# Fitting a minibinder to the helices and loops of a DUF982 protein

This site on a DUF982 domain-containing protein poses a problem of mixed chemistry. Along a helical surface, nonpolar side chains lie among polar and charged ones, and a nearby loop presents both leucines and backbone groups. A binder has to cover the greasy parts while making up for the water it strips from the polar ones.

Target sequence: MRHPAIFPIHHDDPRPDHEQKQAALGYLNQAWAEARLDGVDGDCLAQASLFAALAELVSTYGEDAVAKFTEGFAARVRNGEFSLALARQ

Starting minibinder, 90 residues: SDVEAFREVLERLERMAEEAETEDEYELIIEKYSAGFQKIADLILDIKQGKRGLSEEEAREEIRRLLELYREYKERSEEVKEMYARKFRQ

The predicted pose of the binder on its target:
């Protein structure tokens, strides 16, 4: 099943988009682990991360594009796209 | 148990990787692996902080099993990243 298209990455970094995304995941996992070791609650990390991500995308692409991009997120959540559990019946 | 649940997720991700054909499918699988080993690390920290109600001996054994699983998740994720690169970077 196709994942919806994501915004293109516009950087001076010469690495391809997929390498950029993989590197970003690595940095975010590292930052998460460090914050948790420092006692930051995971729920707080999730909320801060969501705000920071949306703010950056809005700054780059504008509210209308980001609103369109986030259309259907509720259905994606209910369909298990972001779930690790077994239940997506 | 949590270890059993994460093992089932790992097996499912492995099947997804065997069937994946598109870049979007590989990206989703890589993202799910990343979320998986992050959740495992979070659980280890919860246990170390006494949040799971385990005795000292139970906590030590559970952390050992979770660390093993964490390594499996990371190893499989790297394999999927390599498959992705081979299929779409050549």
């Amino acid at each position: 099943m196709r994942h919806p298209a994501i915004f293109p990455i516009h950087h001076d970094d010469p690495r391809p988009d997929h390498e950029q995304k993989q590197a970003a995941l690595g940095y975010l996992n590292q930052a998460w682990a460090e914050a948790r070791l420092d006692g930051v609650d995971g729920d707080c990390l999730a909320q801060a991360s969501l705000f920071a991500a949306l703010a950056e995308l809005v700054s780059t692409y504008g509210e209308d594009a980001v609103a369109k991009f986030t259309e259907g997120f509720a259905a994606r959540v209910r369909n298990g796209e972001f779930s690790l559990a077994l239940a997506r019946q | 148990s949590d270890v059993e649940a994460f093992r089932e997720v790992l097996e499912r991700l492995e099947r997804m990787a065997e069937e994946a054909e598109t870049e979007d499918e590989y990206e989703l699988i890589i993202e799910k692996y990343s979320a998986g080993f992050q959740k495992i690390a979070d659980l280890i920290l919860d246990i170390k902080q006494g949040k799971r109600g385990l005795s000292e001996e139970e906590a030590r054994e559970e952390i050992r099993r979770l660390l093993e699983l964490y390594r499996e998740y990371k190893e499989r994720s790297e394999e999927v990243k390599e498959m992705y690169a081979r299929k779409f970077r050549q």

All structures and binding effects described here are inferred by computation rather than measured. Each mutant is made from and compared with the reference, the best design so far, which is initially the starting sequence. Mutations are always in the binder.

## Binder helices 2 and 3 against the target's helical surface

What does E8S/K81E do to predicted binding?

Result: Predicted binding is weaker. Binder E8, in helix 1, has no steady contact with the target, while K81, in helix 3, rests against target Q22. The mutant cannot be placed on the target with confidence. Reversing the charge of a contacting residue is the likelier cause, but the two mutations are not separated.

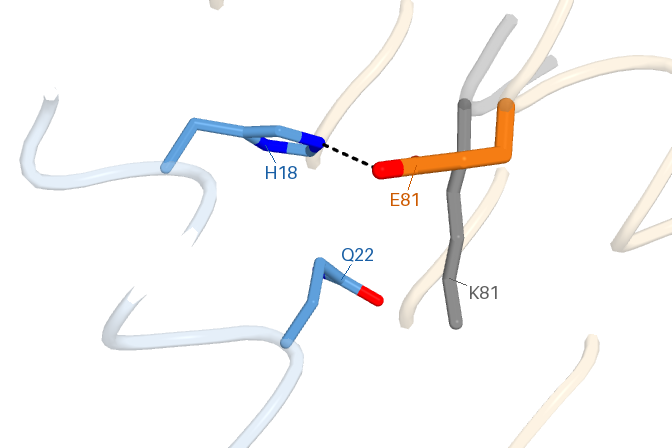
K81E near target H18 and Q22, with the old side chain gray, the new one orange and target residues blue. Here and below, any dashes link polar atoms that lie close in one sampled model; the text goes by what most predictions agree on, which may be fewer bonds.

How does E31D/L45F, in helix 2, compare with the reference?

Result: Predicted affinity falls. In the reference, E31 only grazes target L25, and L45 lies against target R36 and L37. A rigid phenyl ring may be hard to accommodate there, though with no reliable model of the complex and a second mutation present, this remains a guess.

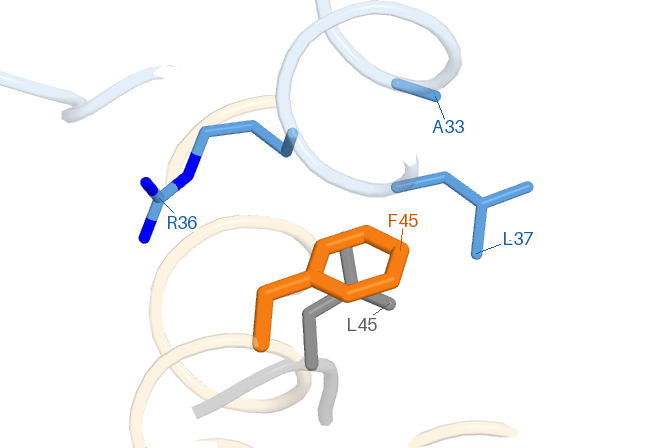
L45F with target A33, R36 and L37.

What follows from L28Q/F37L, also in helix 2?

Result: The mutant is predicted to bind more weakly. Beforehand, binder L28 contacts target E81 and binder F37 brushes target N29. Both mutations reduce nonpolar surface, but the mutant's position on the target is uncertain, and neither can be singled out.

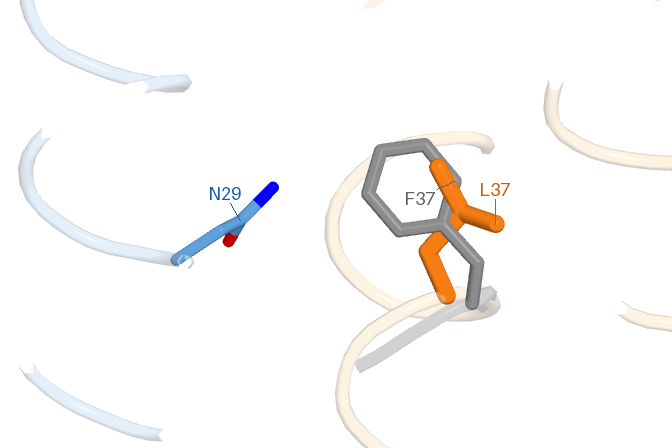
F37L beside target N29, with the mutant laid onto the earlier design's pose.

What happens when E27D/L45A shortens two side chains of helix 2?

Result: Predicted affinity rises sharply, and this mutant becomes the reference. Binder E27 forms a salt bridge with target K21, whereas D27 hydrogen-bonds to target H18. A45 keeps the leucine's contact with target R36 but not with L37.

Elsewhere, binder S34 gains a backbone hydrogen bond to target N29, binder A41 meets target A33, and binder Q49 bonds to the backbone of target R36, although binder D42 loses its packing against that arginine. Shorter side chains may let the helix settle more closely, but the credit belongs to the pair.

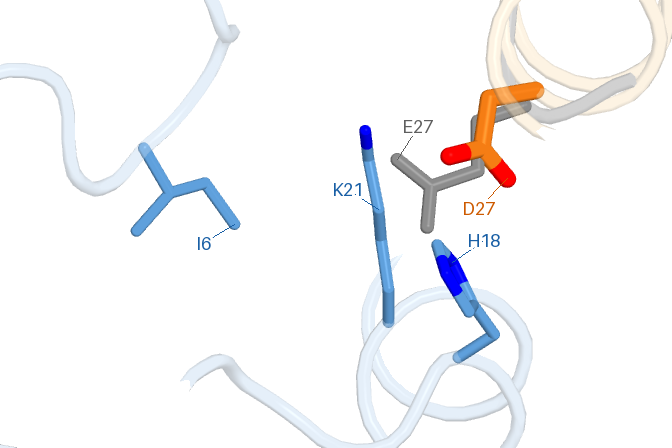
E27D with target I6, H18 and K21.

What is the effect of S34V, in the middle of helix 2?

Result: The modelled interaction gets much weaker. Binder S34 sits against target L25 and hydrogen-bonds to target N29 through both side chain and backbone. With valine, no dependable binding arrangement emerges. Losing the hydroxyl and adding a branch at such a close approach could each contribute.

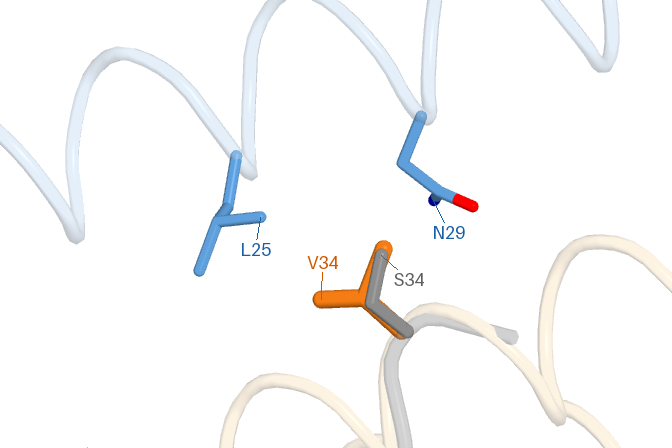
S34V with target L25 and N29.

How does E8D/Y84N fare?

Result: Predicted binding is reduced. Binder position 8 has no lasting target contact with either acid. In helix 3, Y84 lies against target H18 and hydrogen-bonds to it, whereas N84 scarcely reaches target H18 and Q22. Binder E31 also loses its packing with target K21, and binder S34 its backbone bond to target N29. The missing tyrosine is the more plausible cause.

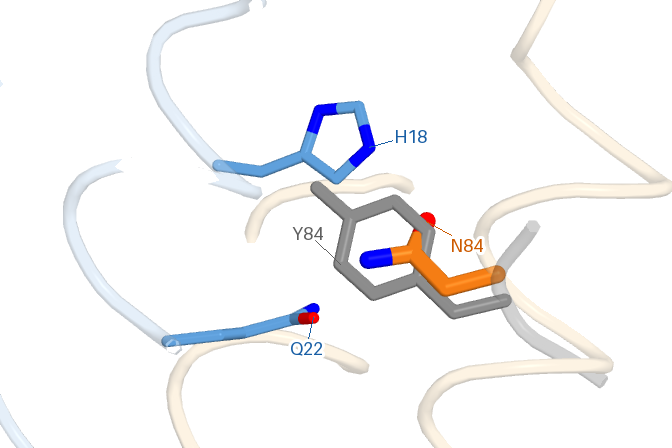
Y84N with target H18 and Q22.

What does A45G do in helix 2?

Result: Predicted affinity falls steeply. The methyl group of binder A45 touches target R36, and the glycine mutant cannot be reliably positioned. Glycine removes that group and tends to destabilize helices, either of which could account for the loss.

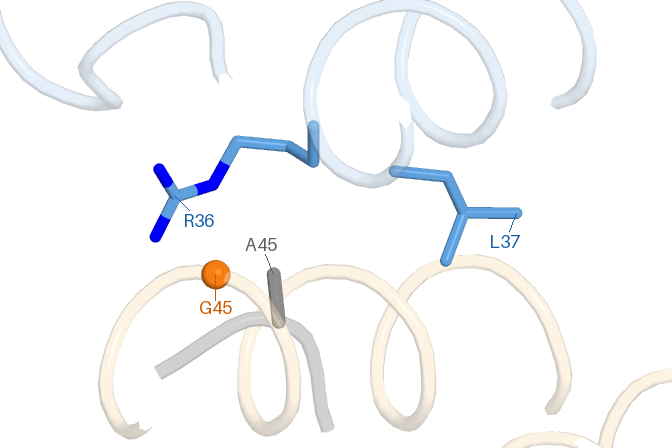
A45G with target R36 and L37.

## The target loop around L84

How does the interface respond to V9E, in helix 1?

Result: Predicted binding is weaker. Binder V9 makes a nonpolar contact with target L84, which E9 only skims. Binder I44 gains contact with target L37, but the hydrogen bonds from binder Q49 and Y84 to the target disappear. A carboxylate is probably a poor partner for this leucine.

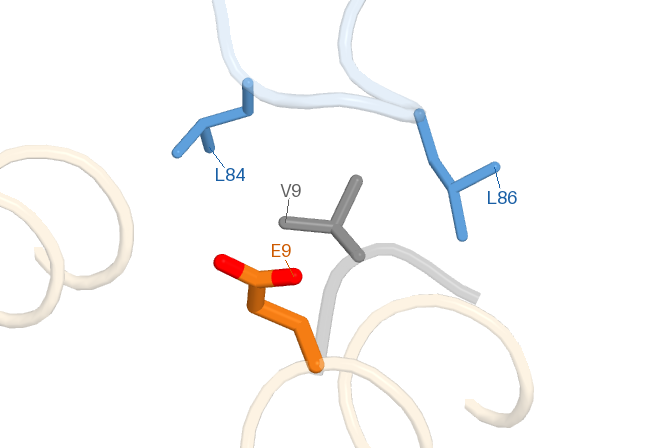
V9E with target L84 and L86.

Where does K32R/A41L, in helix 2, stand against the reference?

Result: It is predicted to bind more weakly. Binder K32 hydrogen-bonds to the backbone of target G80, E81 and S83. R32 keeps only the S83 bond and leans against target L86, while binder L41 contacts target A33 as the alanine does. Binder E31 loses its packing with target K21, and binder Q49 and Y84 lose their hydrogen bonds. Arginine's broad, flat tip may suit the loop less well than lysine's compact one, though A41L could share the blame.

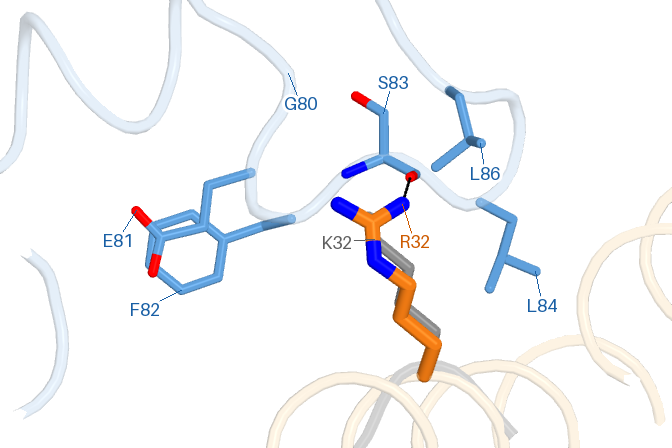
K32R with target G80, E81, F82, S83, L84 and L86.

What about K32L on its own?

Result: Predicted affinity falls. Leucine gains a contact with target L84, but its side chain cannot hydrogen-bond to the loop backbone. The backbone bond from binder S34 to target N29 also goes, as does the bond from binder Y84 to target H18. Nonpolar contact apparently cannot replace what the lysine's ammonium group supplies.

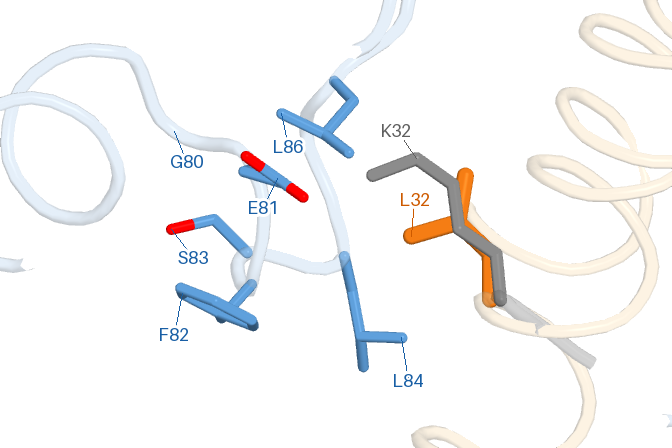
K32L with target G80, E81, F82, S83, L84 and L86.

## The target surface from H18 to L37

What does Y84S change in helix 3?

Result: Predicted binding is greatly reduced. Binder S84 makes no stable target contact, giving up both the packing and the hydrogen bond of tyrosine with target H18. Binder E23 picks up a bond to that histidine, while binder S34 loses its backbone bond to target N29. Together with the asparagine mutant, this suggests that position 84 needs reach and surface as well as any polar group it carries.

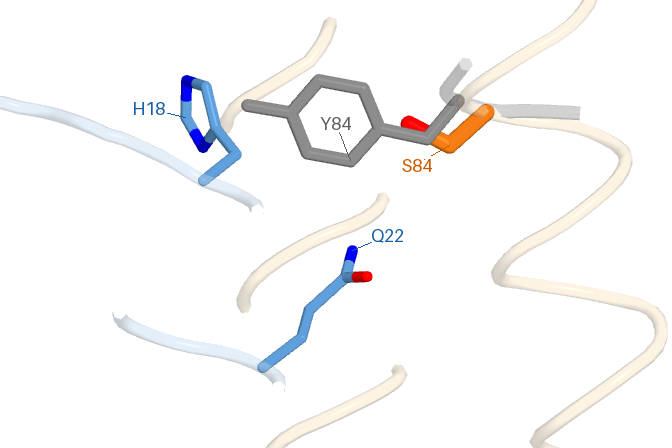
Y84S with target H18 and Q22.

How does F37M, in helix 2, affect the modelled interaction?

Result: It gets stronger, and F37M joins E27D/L45A in the reference. Both phenylalanine and methionine lie against target N29. Binder Y84 gains contact with target E19 but loses its hydrogen bond to target H18, and binder Q49 loses its bond to the target R36 backbone. These contacts do not clearly explain the gain, though flexible methionine may fit more comfortably than a rigid ring.

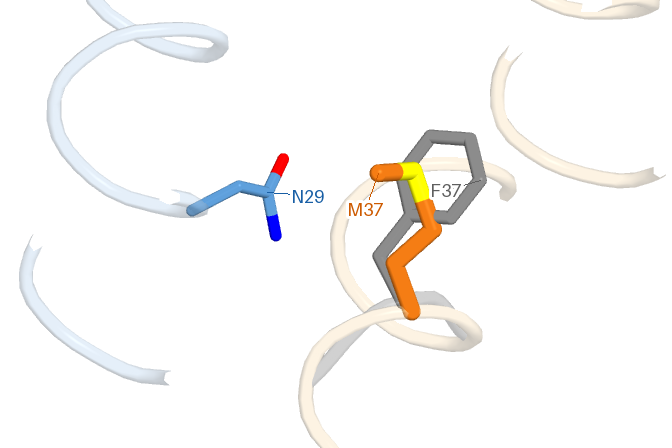
F37M beside target N29.

What is the outcome of L28F/A45L, both in helix 2?

Result: Predicted binding is far weaker, and the model settles on no trustworthy complex. In this reference, L28 has no consistent target contact and A45 touches target R36. The outcome fits the idea that bulk at position 45 holds the helix away from the target, but L28F may also contribute.

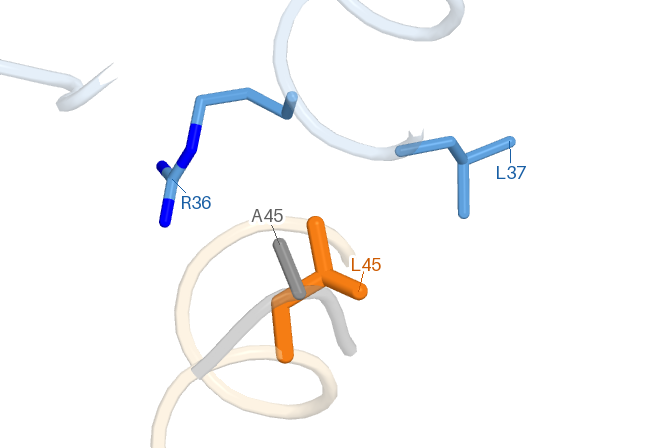
A45L with target R36 and L37.

What happens when E31M/Q38M places two methionines in helix 2?

Result: Predicted affinity falls. Binder M31, like the glutamate, is only marginally in touch with target K21 and L25. Binder Q38 contacts target W32, and M38 extends this to target L28 and N29. Meanwhile, binder E23 loses its packing with target H18, and binder Y84 with target E19. Broader local contact may come at the expense of fit elsewhere.

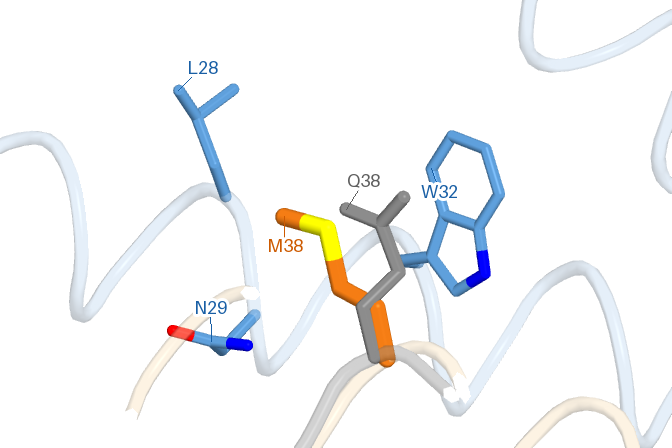
Q38M with target L28, N29 and W32.

## The rim and centre of the interface

What does the charge reversal R12E do in helix 1?

Result: Predicted binding is essentially unchanged, and the reference keeps R12. The arginine just brushes target A85, and the glutamate has no persistent partner. This position seems too peripheral for its charge to matter much.

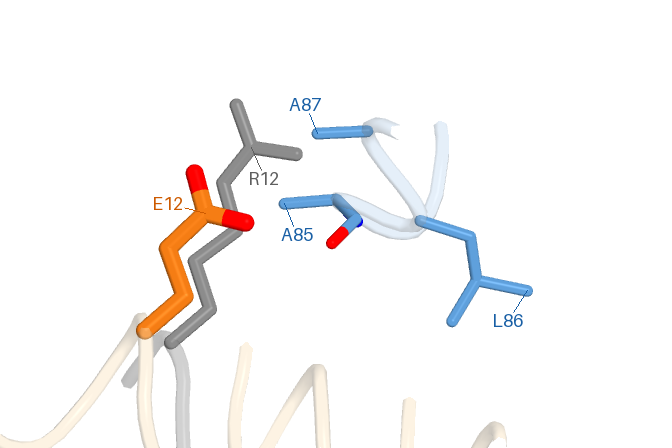
R12E with target A85, L86 and A87.

How does A41V, in helix 2, compare?

Result: The mutant is predicted to bind more tightly and becomes the reference. Binder V41 keeps the alanine's contact with target A33 and also reaches target R36. Its extra methyl groups plausibly fill a small gap between the helices. The larger leucine contacts only A33, but it comes paired with K32R, so its own effect is unknown.

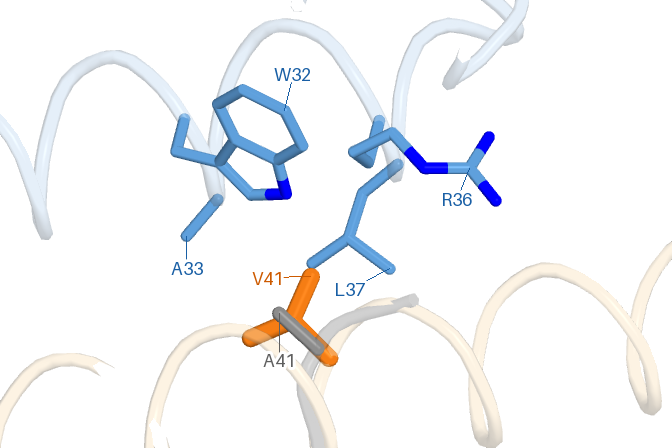
A41V with target W32, A33, R36 and L37.

What comes of putting a ring into helix 2 with I30F?

Result: Predicted affinity stays about level, and the mutation is not carried forward. Either side chain rests against target Q22. Binder D27 gains a salt bridge with target K21 without an evident net benefit, and the ring itself finds no new partner.

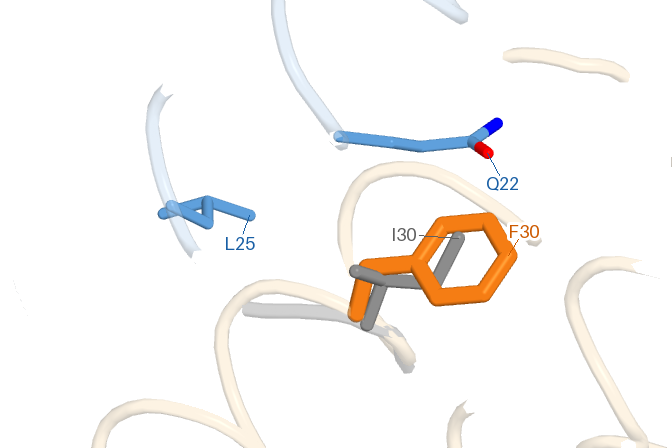
I30F with target Q22 and L25.

What is the effect of S34T/Q38W, on adjacent turns of helix 2?

Result: The modelled interaction gets far weaker. Binder T34 loses the serine's hydrogen bonds to target N29 and makes only glancing contact with that residue and target L25. Binder W38 spreads across target L28, N29 and W32 and hydrogen-bonds to N29. Binder Y70 also bonds to that asparagine, and binder E31 meets target L25.

Threonine retains a hydroxyl but is branched like valine, so both mutants at position 34 are consistent with a lack of room. The bulky tryptophan could also be pushing the helix away.

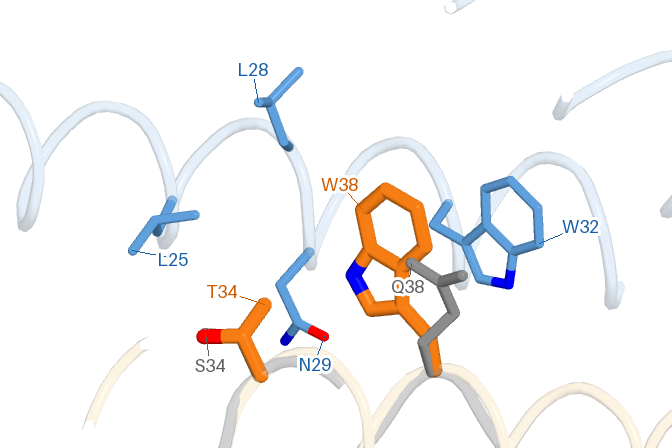
S34T/Q38W with target L25, L28, N29 and W32.

How does R89D, at the end of helix 3, fare?

Result: Predicted binding is about the same, and the reference keeps R89. A salt bridge with target E19 gives way to an aspartate that sits near this like charge and hydrogen-bonds to target H18. Binder E23 and D27 lose their contacts with that histidine. The contacts do not readily explain why the exchange costs so little.

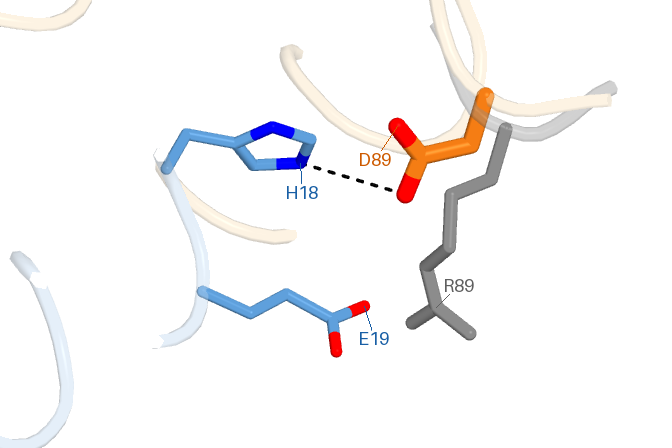
R89D with target H18 and E19.

## The whole interface

The best design in the series carries E27D/F37M/A41V/L45A. It is predicted to bind far more tightly than the starting design, and its interface is modelled with confidence.

Final sequence: SDVEAFREVLERLERMAEEAETEDEYDLIIEKYSAGMQKIVDLIADIKQGKRGLSEEEAREEIRRLLELYREYKERSEEVKEMYARKFRQ

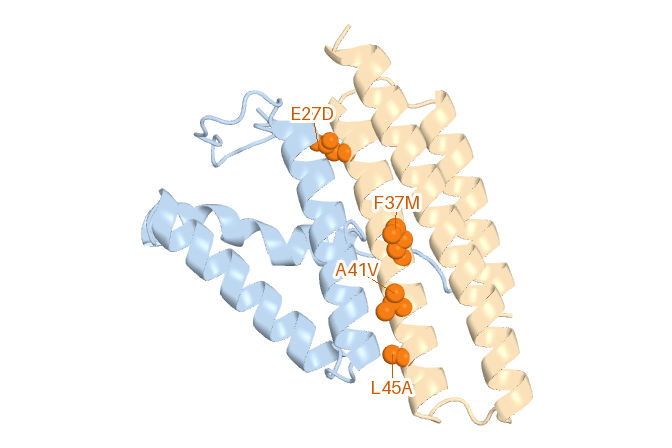
The final complex, with the target pale blue, the binder pale orange and side chains that differ from the start shown as orange spheres.

The predictions favor a binder whose helix 2 lies close along the target's helical surface, with side chains sized to fit. That means serine at 34 to hydrogen-bond with target N29, methionine at 37 against the same residue, valine at 41 against target A33 and R36, and alanine at 45 beside R36. The alanine's advantage over leucine is seen only in paired mutations, as is that of aspartate at 27. Binder D42 and D46 form salt bridges with target R36, and D42 also bonds to target W32, though neither acid is varied.

At the target loop, the predictions favor lysine at binder position 32 to bond with the backbone and a nonpolar valine at 9 against the leucines. Near target H18, they favor the long aromatic side chain of binder Y84. Binder positions 12, 30 and 89 tolerate the replacements tried.

For predicted affinity, the choices to avoid are branching at binder position 34, glycine and probably bulky residues at 45, short polar residues at 84, an acid at 9 and a nonpolar side chain at 32. Methionine or tryptophan at 38 also calls for caution: each touches more of the target, yet each belongs to a double mutant that is predicted to bind more weakly.